Q: The target is an archaeal polyhydroxyalkanoate synthesis regulator, and the binder is a nanobody.
Target sequence: MKETIKRSLLVGIGLAAVTKPKVEKVLREFQKAGLIGTAQARDILSTVLREAKRQQKAVERHLRSRAEPWKRKADALAKKLEARGRAEVKKATRRMEREVR
Starting nanobody, the first reference, numbered straight along the chain: QVQLQESGGGLVQAGGSLRLSCAASGSSISNDILGWYRQAPGKEREFVATIFSDGSTNYADSVKGRFTISRDNAKNTVYLQMNSLKPEDTAVYYCAVIEVDRPIIKPFARYWGQGTQVTVSS

This is the structural model for those sequences.
Amino acid sequence: MKETIKRSLLVGIGLAAVTKPKVEKVLREFQKAGLIGTAQARDILSTVLREAKRQQKAVERHLRSRAEPWKRKADALAKKLEARGRAEVKKATRRMEREVR
Amino acid sequence: QVQLQESGGGLVQAGGSLRLSCAASGSSISNDILGWYRQAPGKEREFVATIFSDGSTNYADSVKGRFTISRDNAKNTVYLQMNSLKPEDTAVYYCAVIEVDRPIIKPFARYWGQGTQVTVSS
Repeated sequence: MKETIKRSLLVGIGLAAVTKPKVEKVLREFQKAGLIGTAQARDILSTVLREAKRQQKAVERHLRSRAEPWKRKADALAKKLEARGRAEVKKATRRMEREVR
Repeated sequence: QVQLQESGGGLVQAGGSLRLSCAASGSSISNDILGWYRQAPGKEREFVATIFSDGSTNYADSVKGRFTISRDNAKNTVYLQMNSLKPEDTAVYYCAVIEVDRPIIKPFARYWGQGTQVTVSS
């Protein structure tokens, strides 16, 4: 029983379909029915919450890794535009200096 | 379709013993999860003991060491041996067949007995 409940809740966490309050509610229902004991419920809860945190960190790392190339590309473009702007200002300045002479 | 019939309740002095029986008819219960639950006046029904098809058991903390659930598959019957009875054990005792609903993972009682009164006097 304990392993069946644990497996089902872990799948639900992986699908982002199960929240911590829902996990606690499910475990209380199984305890009330007498299908798991208090120690089993605590073990399931701690295991499920630990795995949920691990999955959250993995998702955050994945999103960061996909964002980093885009950030680098955006930074490189910004530097090119700044350099182009500086060059155009410098070119215009030299033109003006020739015309005042 | 399963029908459950409890028997063995009654009036007993504190410290005494009773053996409850729950006979099932209609279908075999040998592969089912079976449980005993009780309801005292003014209280919610509460878990007492369960037995799984593999023979493993769970007990409420309040009855551990005093109550023993068992089953006899040949007689299609589940039992609750209640020893060292206390006045707080006074309740209507129900047997039930418990199922786990999928995919929601929800336990529920598919069948209930009518209940048998246990009264423990000081």
Every structure and every effect on binding discussed here is computed from models, and none has been tested in the lab.

Q: The first mutant is T50S/F52V, both in CDR2. In the model, T50's side chain H-bonds to the backbone of the target's G34, and F52 rests on the target's M1 and L35. Hypothetically, would this pair make the binder worse at binding the target or better?

A: Much worse, by prediction. The model settles on no reliable pose, so there are no new contacts to read. Both new side chains are smaller, so lost packing is a plausible reason, though the two swaps can't be separated. The reference stays.

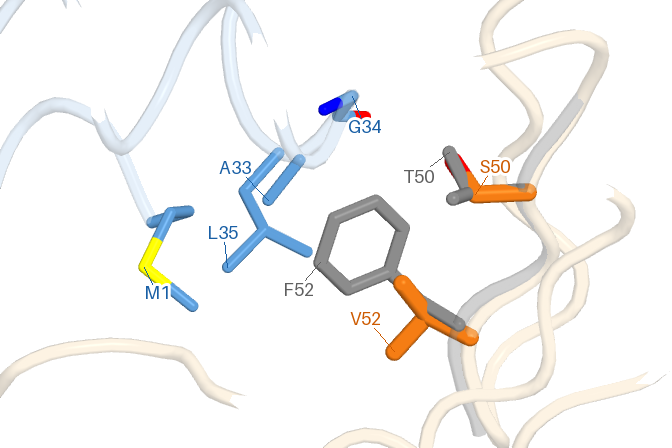
T50S/F52V modelled onto the earlier pose, old side chains gray, new ones orange, and target residues M1, A33, G34 and L35 blue. In every panel, a dashed line is a polar contact in that particular model; the text goes by what most predictions agree on, which may be fewer bonds.

Q: Next is P107I, in CDR3. P107 sits against the target's E29, F30, A33 and L35. True or false: compared with the reference, this swap changes binding very little.

A: False; predicted binding deteriorates, and the swap is dropped. No dependable placement emerges. Isoleucine is greasy too, so the likelier loss is proline's compact, rigid ring.

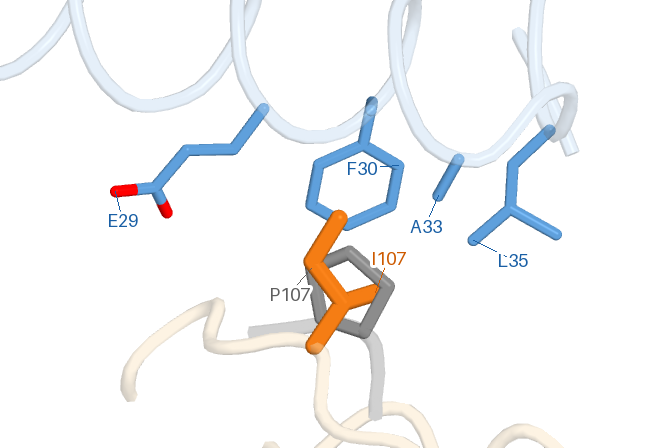
P107I beside target residues E29, F30, A33 and L35.

Q: Suppose someone swapped in F52A/V100A, one in CDR2 and one in CDR3. F52 covers the target's M1 and L35, while V100 touches its F30. Would that be an upgrade for binding?

A: No, a predicted downgrade. The pose is too uncertain to list contacts. Alanine is small, so both positions probably give up greasy surface, but the mutant can't say which matters more. The reference is unchanged.

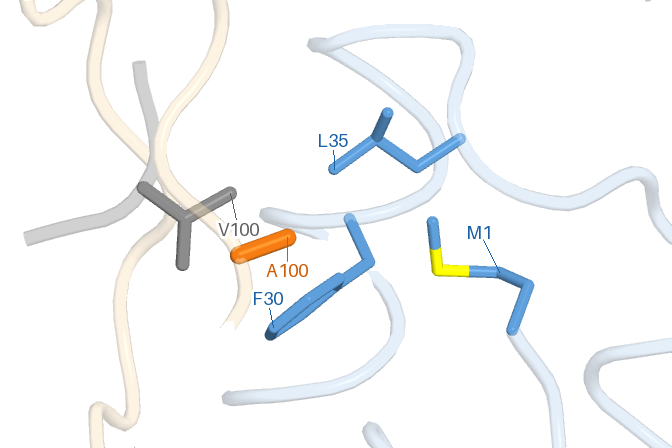
V100A, with target residues M1, F30 and L35.

Q: Back to CDR2 with T50W alone. T50 packs on the target's G34 and H-bonds to its backbone. Would this swap leave the binder worse or better?

A: Far worse, the prediction says, so T50 is kept. The model offers no pose to trust. Tryptophan is much larger than threonine, and crowding is the likely problem.

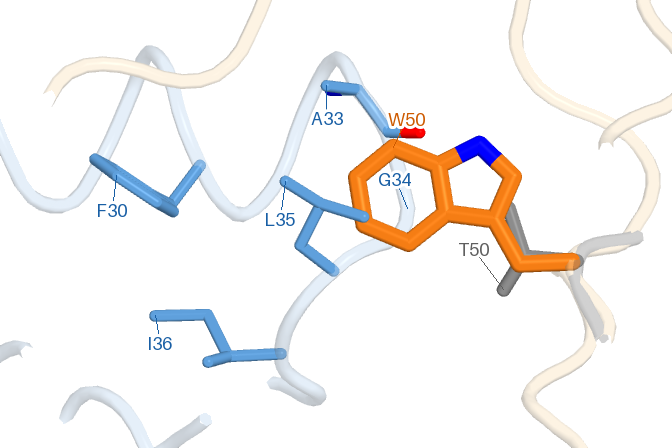
T50W modelled onto the earlier pose, near target residues F30, A33, G34, L35 and I36.

Q: Now N58D/P107S. N58, in CDR2, H-bonds through its side chain to the backbone of the target's G34 and L35. P107 packs on E29, F30, A33 and L35. True or false: binding hardly changes.

A: False; it is predicted to deteriorate severely, and neither swap is adopted. Again no firm pose. Aspartate puts a negative charge where a neutral amide was, and serine is smaller and more polar than proline. Either could hurt, and the pair hides the split.

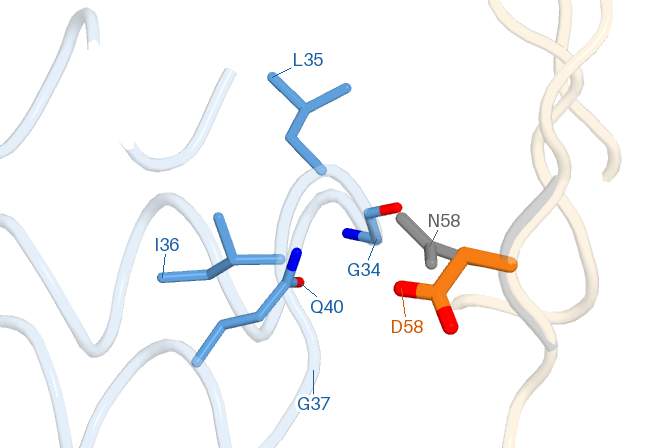
N58D modelled onto the earlier pose, near target residues G34, L35, I36, G37 and Q40.

Q: R102L changes CDR3. R102 makes no steady contact with the target. Is this an upgrade?

A: Yes, a predicted upgrade, and L102 becomes part of the reference. It now packs on the target's T4. A likely reason is that an uncharged, greasy side chain settles more easily against the target here than arginine does.

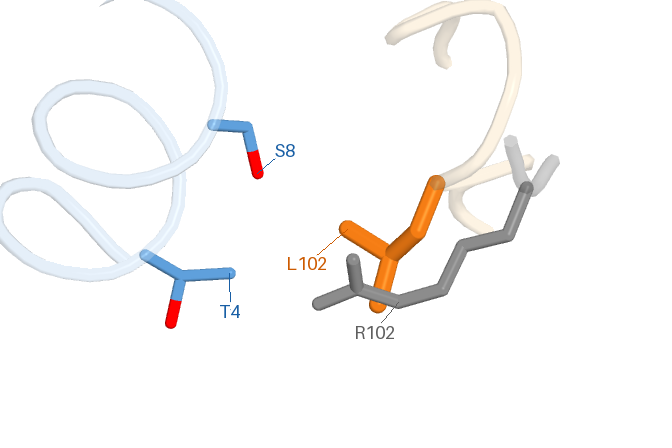
R102L beside target residues T4 and S8.

Q: On that new reference, take F52W/I105L. F52 packs on the target's M1 and L35; I105, in CDR3, packs on S8, L9, V26 and F30. Worse or better?

A: Worse, according to the prediction, so both swaps are left out. W52 keeps M1 and L35 and adds a side-chain H-bond to L35's backbone. L105 keeps S8, L9 and V26 but lets go of F30, while P107 picks up L35. These contacts don't clearly explain the decline.

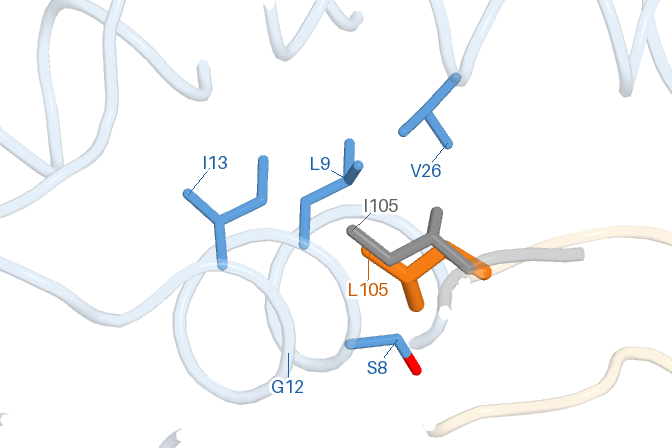
I105L, with the old binder laid onto the new pose, near target residues S8, L9, G12, I13 and V26.

Q: V100L/P107M puts two swaps in CDR3. V100 touches the target's M1 and F30, and P107 touches E29, F30 and A33. True or false: this changes little.

A: False; binding is predicted to fall sharply. The reference holds. No convincing pose comes out. Both newcomers are greasy, so greasiness alone seems not to be enough; shape may matter as well.

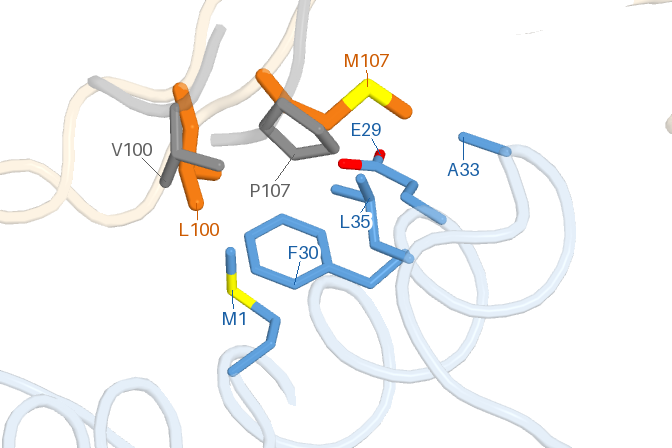
V100L/P107M among target residues M1, E29, F30, A33 and L35.

Q: What about F52L/P107L? F52 still covers the target's M1 and L35, and P107 still covers E29, F30 and A33. An upgrade?

A: No, a large downgrade in the prediction, and neither leucine is carried forward. The new contacts can't be read with confidence. Leucine lacks both phenylalanine's aromatic ring and proline's rigid one, a possible reason at either position.

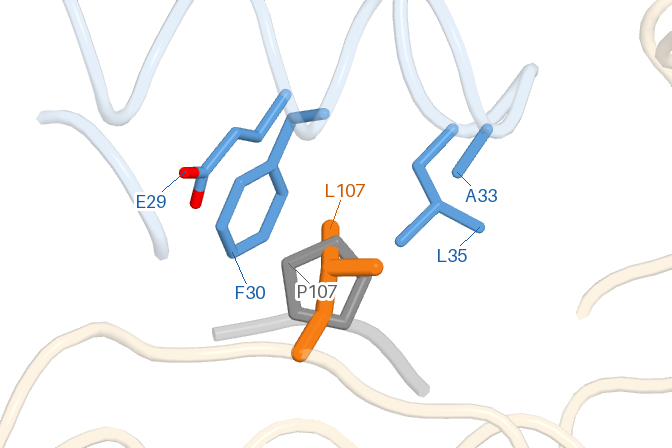
P107L beside target residues E29, F30, A33 and L35.

Q: P107I returns, this time with A109P further along CDR3. P107 has the contacts just described, while A109 has no steady one. Does the binder get worse or better?

A: Much worse, as modelled, and the reference stands. There is no settled pose. P107I was also predicted to hurt on its own, so it is a likely contributor; what A109P adds remains unknown.

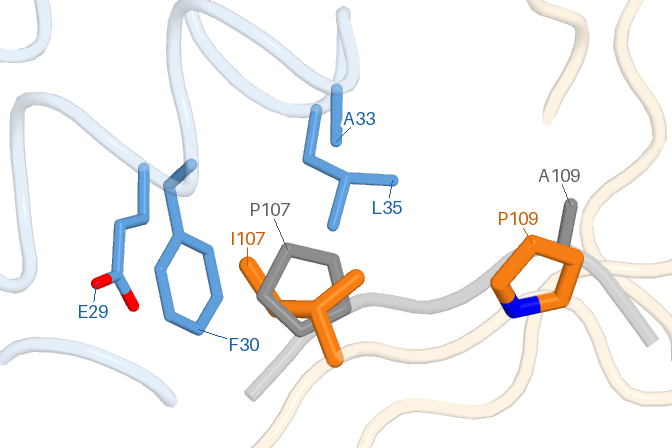
P107I/A109P, with target residues E29, F30, A33 and L35.

Q: V100K/L102Y stays in CDR3. V100 packs on the target's M1 and F30, L102 on its T4. True or false: binding barely moves.

A: False; it is predicted to deteriorate, so V100 and L102 remain. K100 has no steady contact, and Y102 only grazes F30. I105 loses S8, L9 and F30 and gains G12, while P107 gains L35. Lysine's charge probably suits this greasy patch poorly, though Y102 may share the blame.

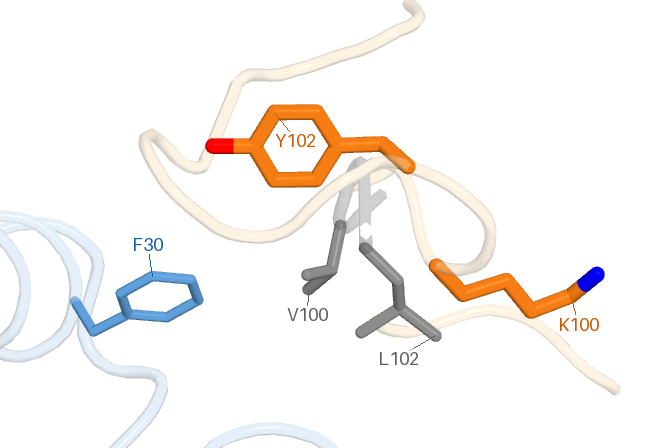
V100K/L102Y, with the old binder laid onto the new pose, near target residue F30.

Q: Suppose D54E is swapped into CDR2, where D54 has no steady contact with the target. An upgrade?

A: More of a wash, by prediction, and D54 is retained. E54 finds no steady contact either. The charge is the same and the side chain only slightly longer, which fits the small effect.

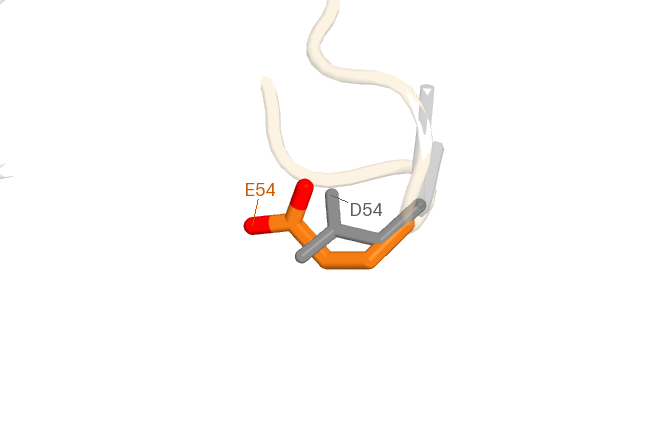
D54E in CDR2, with no target residue close enough to be drawn.

Q: F52W/V100W brings in two tryptophans. F52 packs on the target's M1 and L35, and V100 on M1 and F30. Worse or better?

A: Better, the prediction says, and both join the reference. W52 adds I5 to its packing and H-bonds to L35's backbone. W100 packs on T4, S8, F30 and L35 and H-bonds to S8. Nearby, D54 gains an H-bond to M1's backbone, and N58 now packs on I36 but gives up its H-bond to G34. The large aromatic side chains probably cover more of the target, but the credit can't be divided.

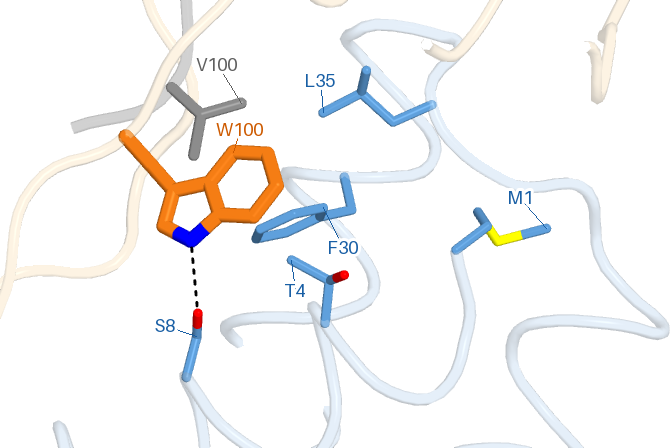
V100W among target residues M1, T4, S8, F30 and L35.

Q: With W52 and W100 in place, P107Y is tried alone. P107 packs on the target's E29, F30, A33 and L35. True or false: little changes.

A: False; predicted binding drops steeply, and P107 is kept. The model gives no usable pose. Tyrosine is bulkier than proline and lacks its rigid backbone ring, so a poor fit is likely.

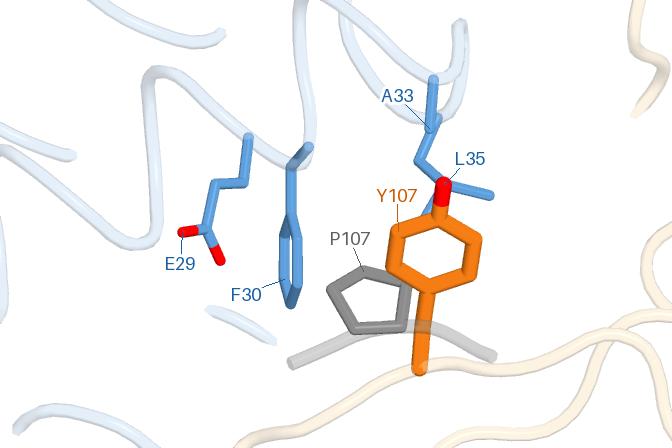
P107Y beside target residues E29, F30, A33 and L35.

Q: P103S is also in CDR3, where P103 packs on the target's G12. Would it be an upgrade?

A: No, the prediction calls it a wash, and P103 stays. S103 makes no steady contact, so the touch on G12 probably contributes little.

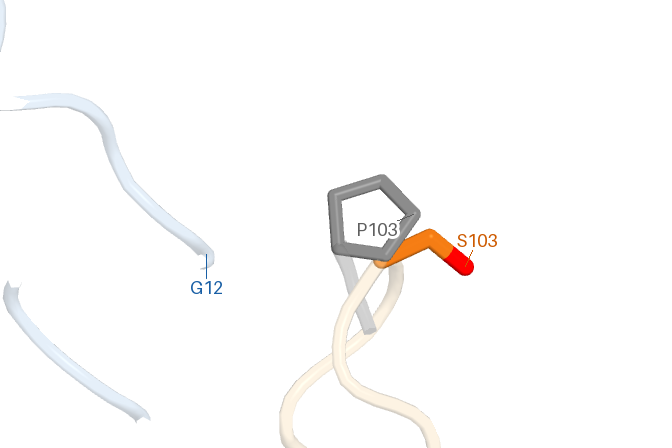
P103S near target residue G12.

Q: N58R/I105T pairs CDR2 with CDR3. N58 H-bonds to the backbone of the target's L35 and packs on I36; I105 packs on S8, L9, G12, V26 and F30. Worse or better?

A: Worse, by prediction, so the reference keeps N58 and I105. R58 packs on L35 and I36 and H-bonds to Q40, yet T105 only brushes V26 and E29. I33 also loses L35, and D54 loses M1. Threonine is smaller and more polar than isoleucine, a likely weakness in this greasy spot, but R58 can't be cleared.

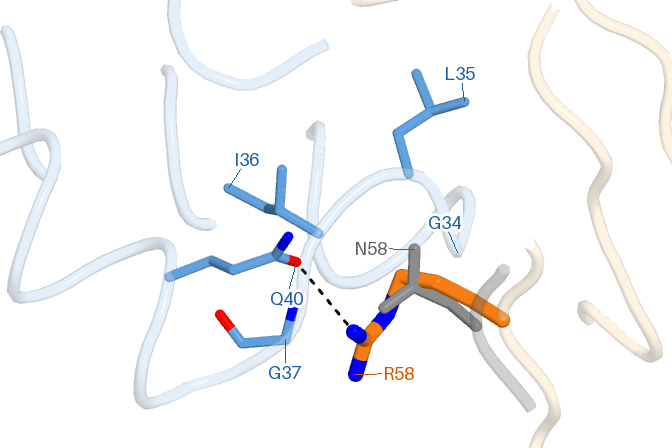
N58R, with target residues G34, L35, I36, G37 and Q40.

Q: L102V/I105V trims both side chains. L102 packs on the target's S8 and V11, and I105 on S8, L9, G12, V26 and F30. True or false: this changes very little.

A: True, as far as the prediction goes, and the swaps aren't adopted. V102 keeps V11 but not S8, and V105 keeps all five neighbors. W100 gains I5, while K106 loses E29. Both positions remain greasy, which probably explains the small effect.

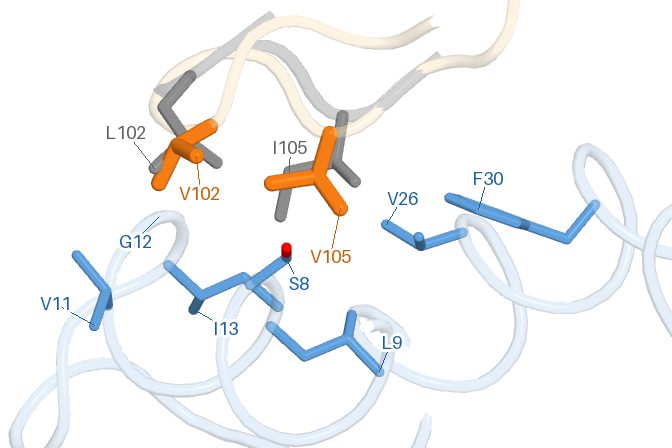
L102V/I105V among target residues S8, L9, V11, G12, I13, V26 and F30.

Q: Suppose someone swapped in W100M/P107W. W100 packs on the target's T4, S8, F30 and L35 and H-bonds to S8; P107 packs on E29, F30, A33 and L35. An upgrade?

A: No, a severe predicted downgrade, and W100 and P107 stay. No pose stands out. Methionine has neither tryptophan's ring nor its H-bonding group, and tryptophan is far bulkier than proline. Both may hurt.

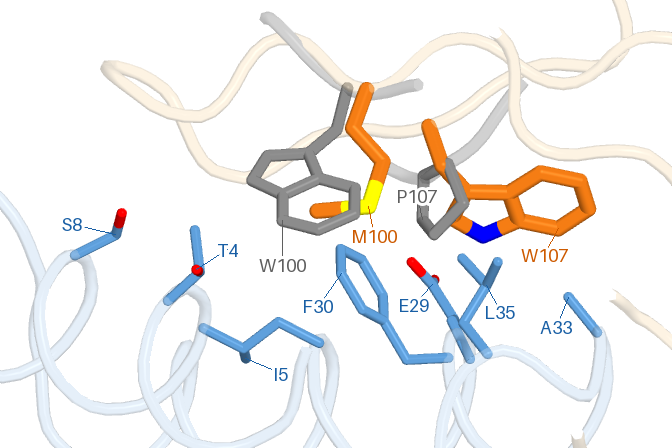
W100M/P107W, with target residues T4, I5, S8, E29, F30, A33 and L35.

Q: S56T/I105L joins CDR2 and CDR3. S56 only skims the target's M1, and I105 packs on S8, L9, G12, V26 and F30. Worse or better?

A: Better, in the prediction, and both swaps enter the reference. T56 now packs on M1. L105 keeps S8, L9, G12 and V26 but not F30. N58 adds an H-bond to G37's backbone, while K106 drops E29. Threonine's extra methyl group may help at M1, but the pair leaves the credit shared.

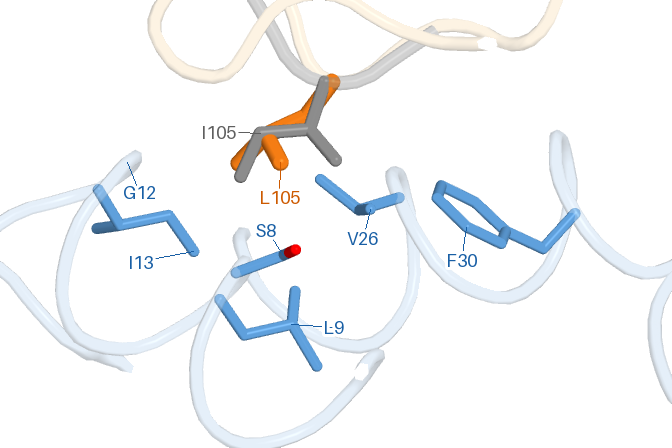
I105L among target residues S8, L9, G12, I13, V26 and F30.

Q: Which design comes out best overall?

A: This last one, carrying F52W, S56T, V100W, R102L and I105L. It is predicted to bind far better than the start, with moderate confidence in its modelled interface.
Final sequence: QVQLQESGGGLVQAGGSLRLSCAASGSSISNDILGWYRQAPGKEREFVATIWSDGTTNYADSVKGRFTISRDNAKNTVYLQMNSLKPEDTAVYYCAVIEWDLPILKPFARYWGQGTQVTVSS

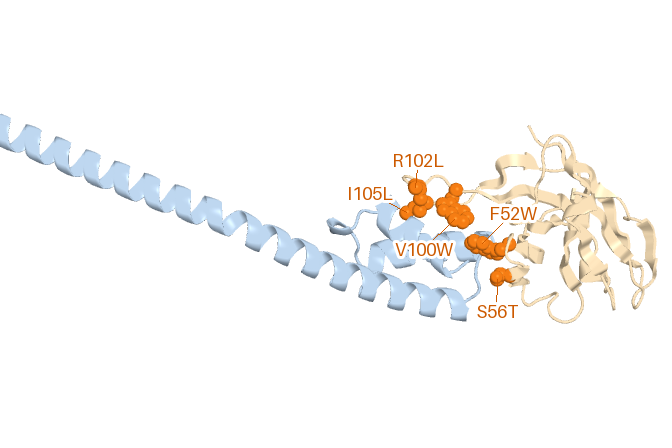
The whole final complex, target pale blue and binder pale orange, with the side chains that differ from the start as orange spheres.

Q: So what does this target want from a binder?

A: The predictions favor broad, greasy cover over M1, F30 and L35, with well-placed polar contacts at the edge. P107 is the firmest lesson: all six replacements tried there fared worse, I and Y even as single swaps, so keep the proline. T50 should stay small, since W alone is predicted to be very harmful. At 102, leucine beats arginine by itself. Positions 52 and 100 seem to want large aromatics: their tryptophans won together, and smaller side chains at either lost, though always in pairs. Position 105 wants a greasy side chain; I, V and L all keep good contacts, but L fared worse alongside F52W and better alongside S56T, so its own effect is open. N58 is best left alone, as D and R both appeared in losing pairs. Avoid charge at 100, and treat 54 and 103 as tolerant of the single swaps tried.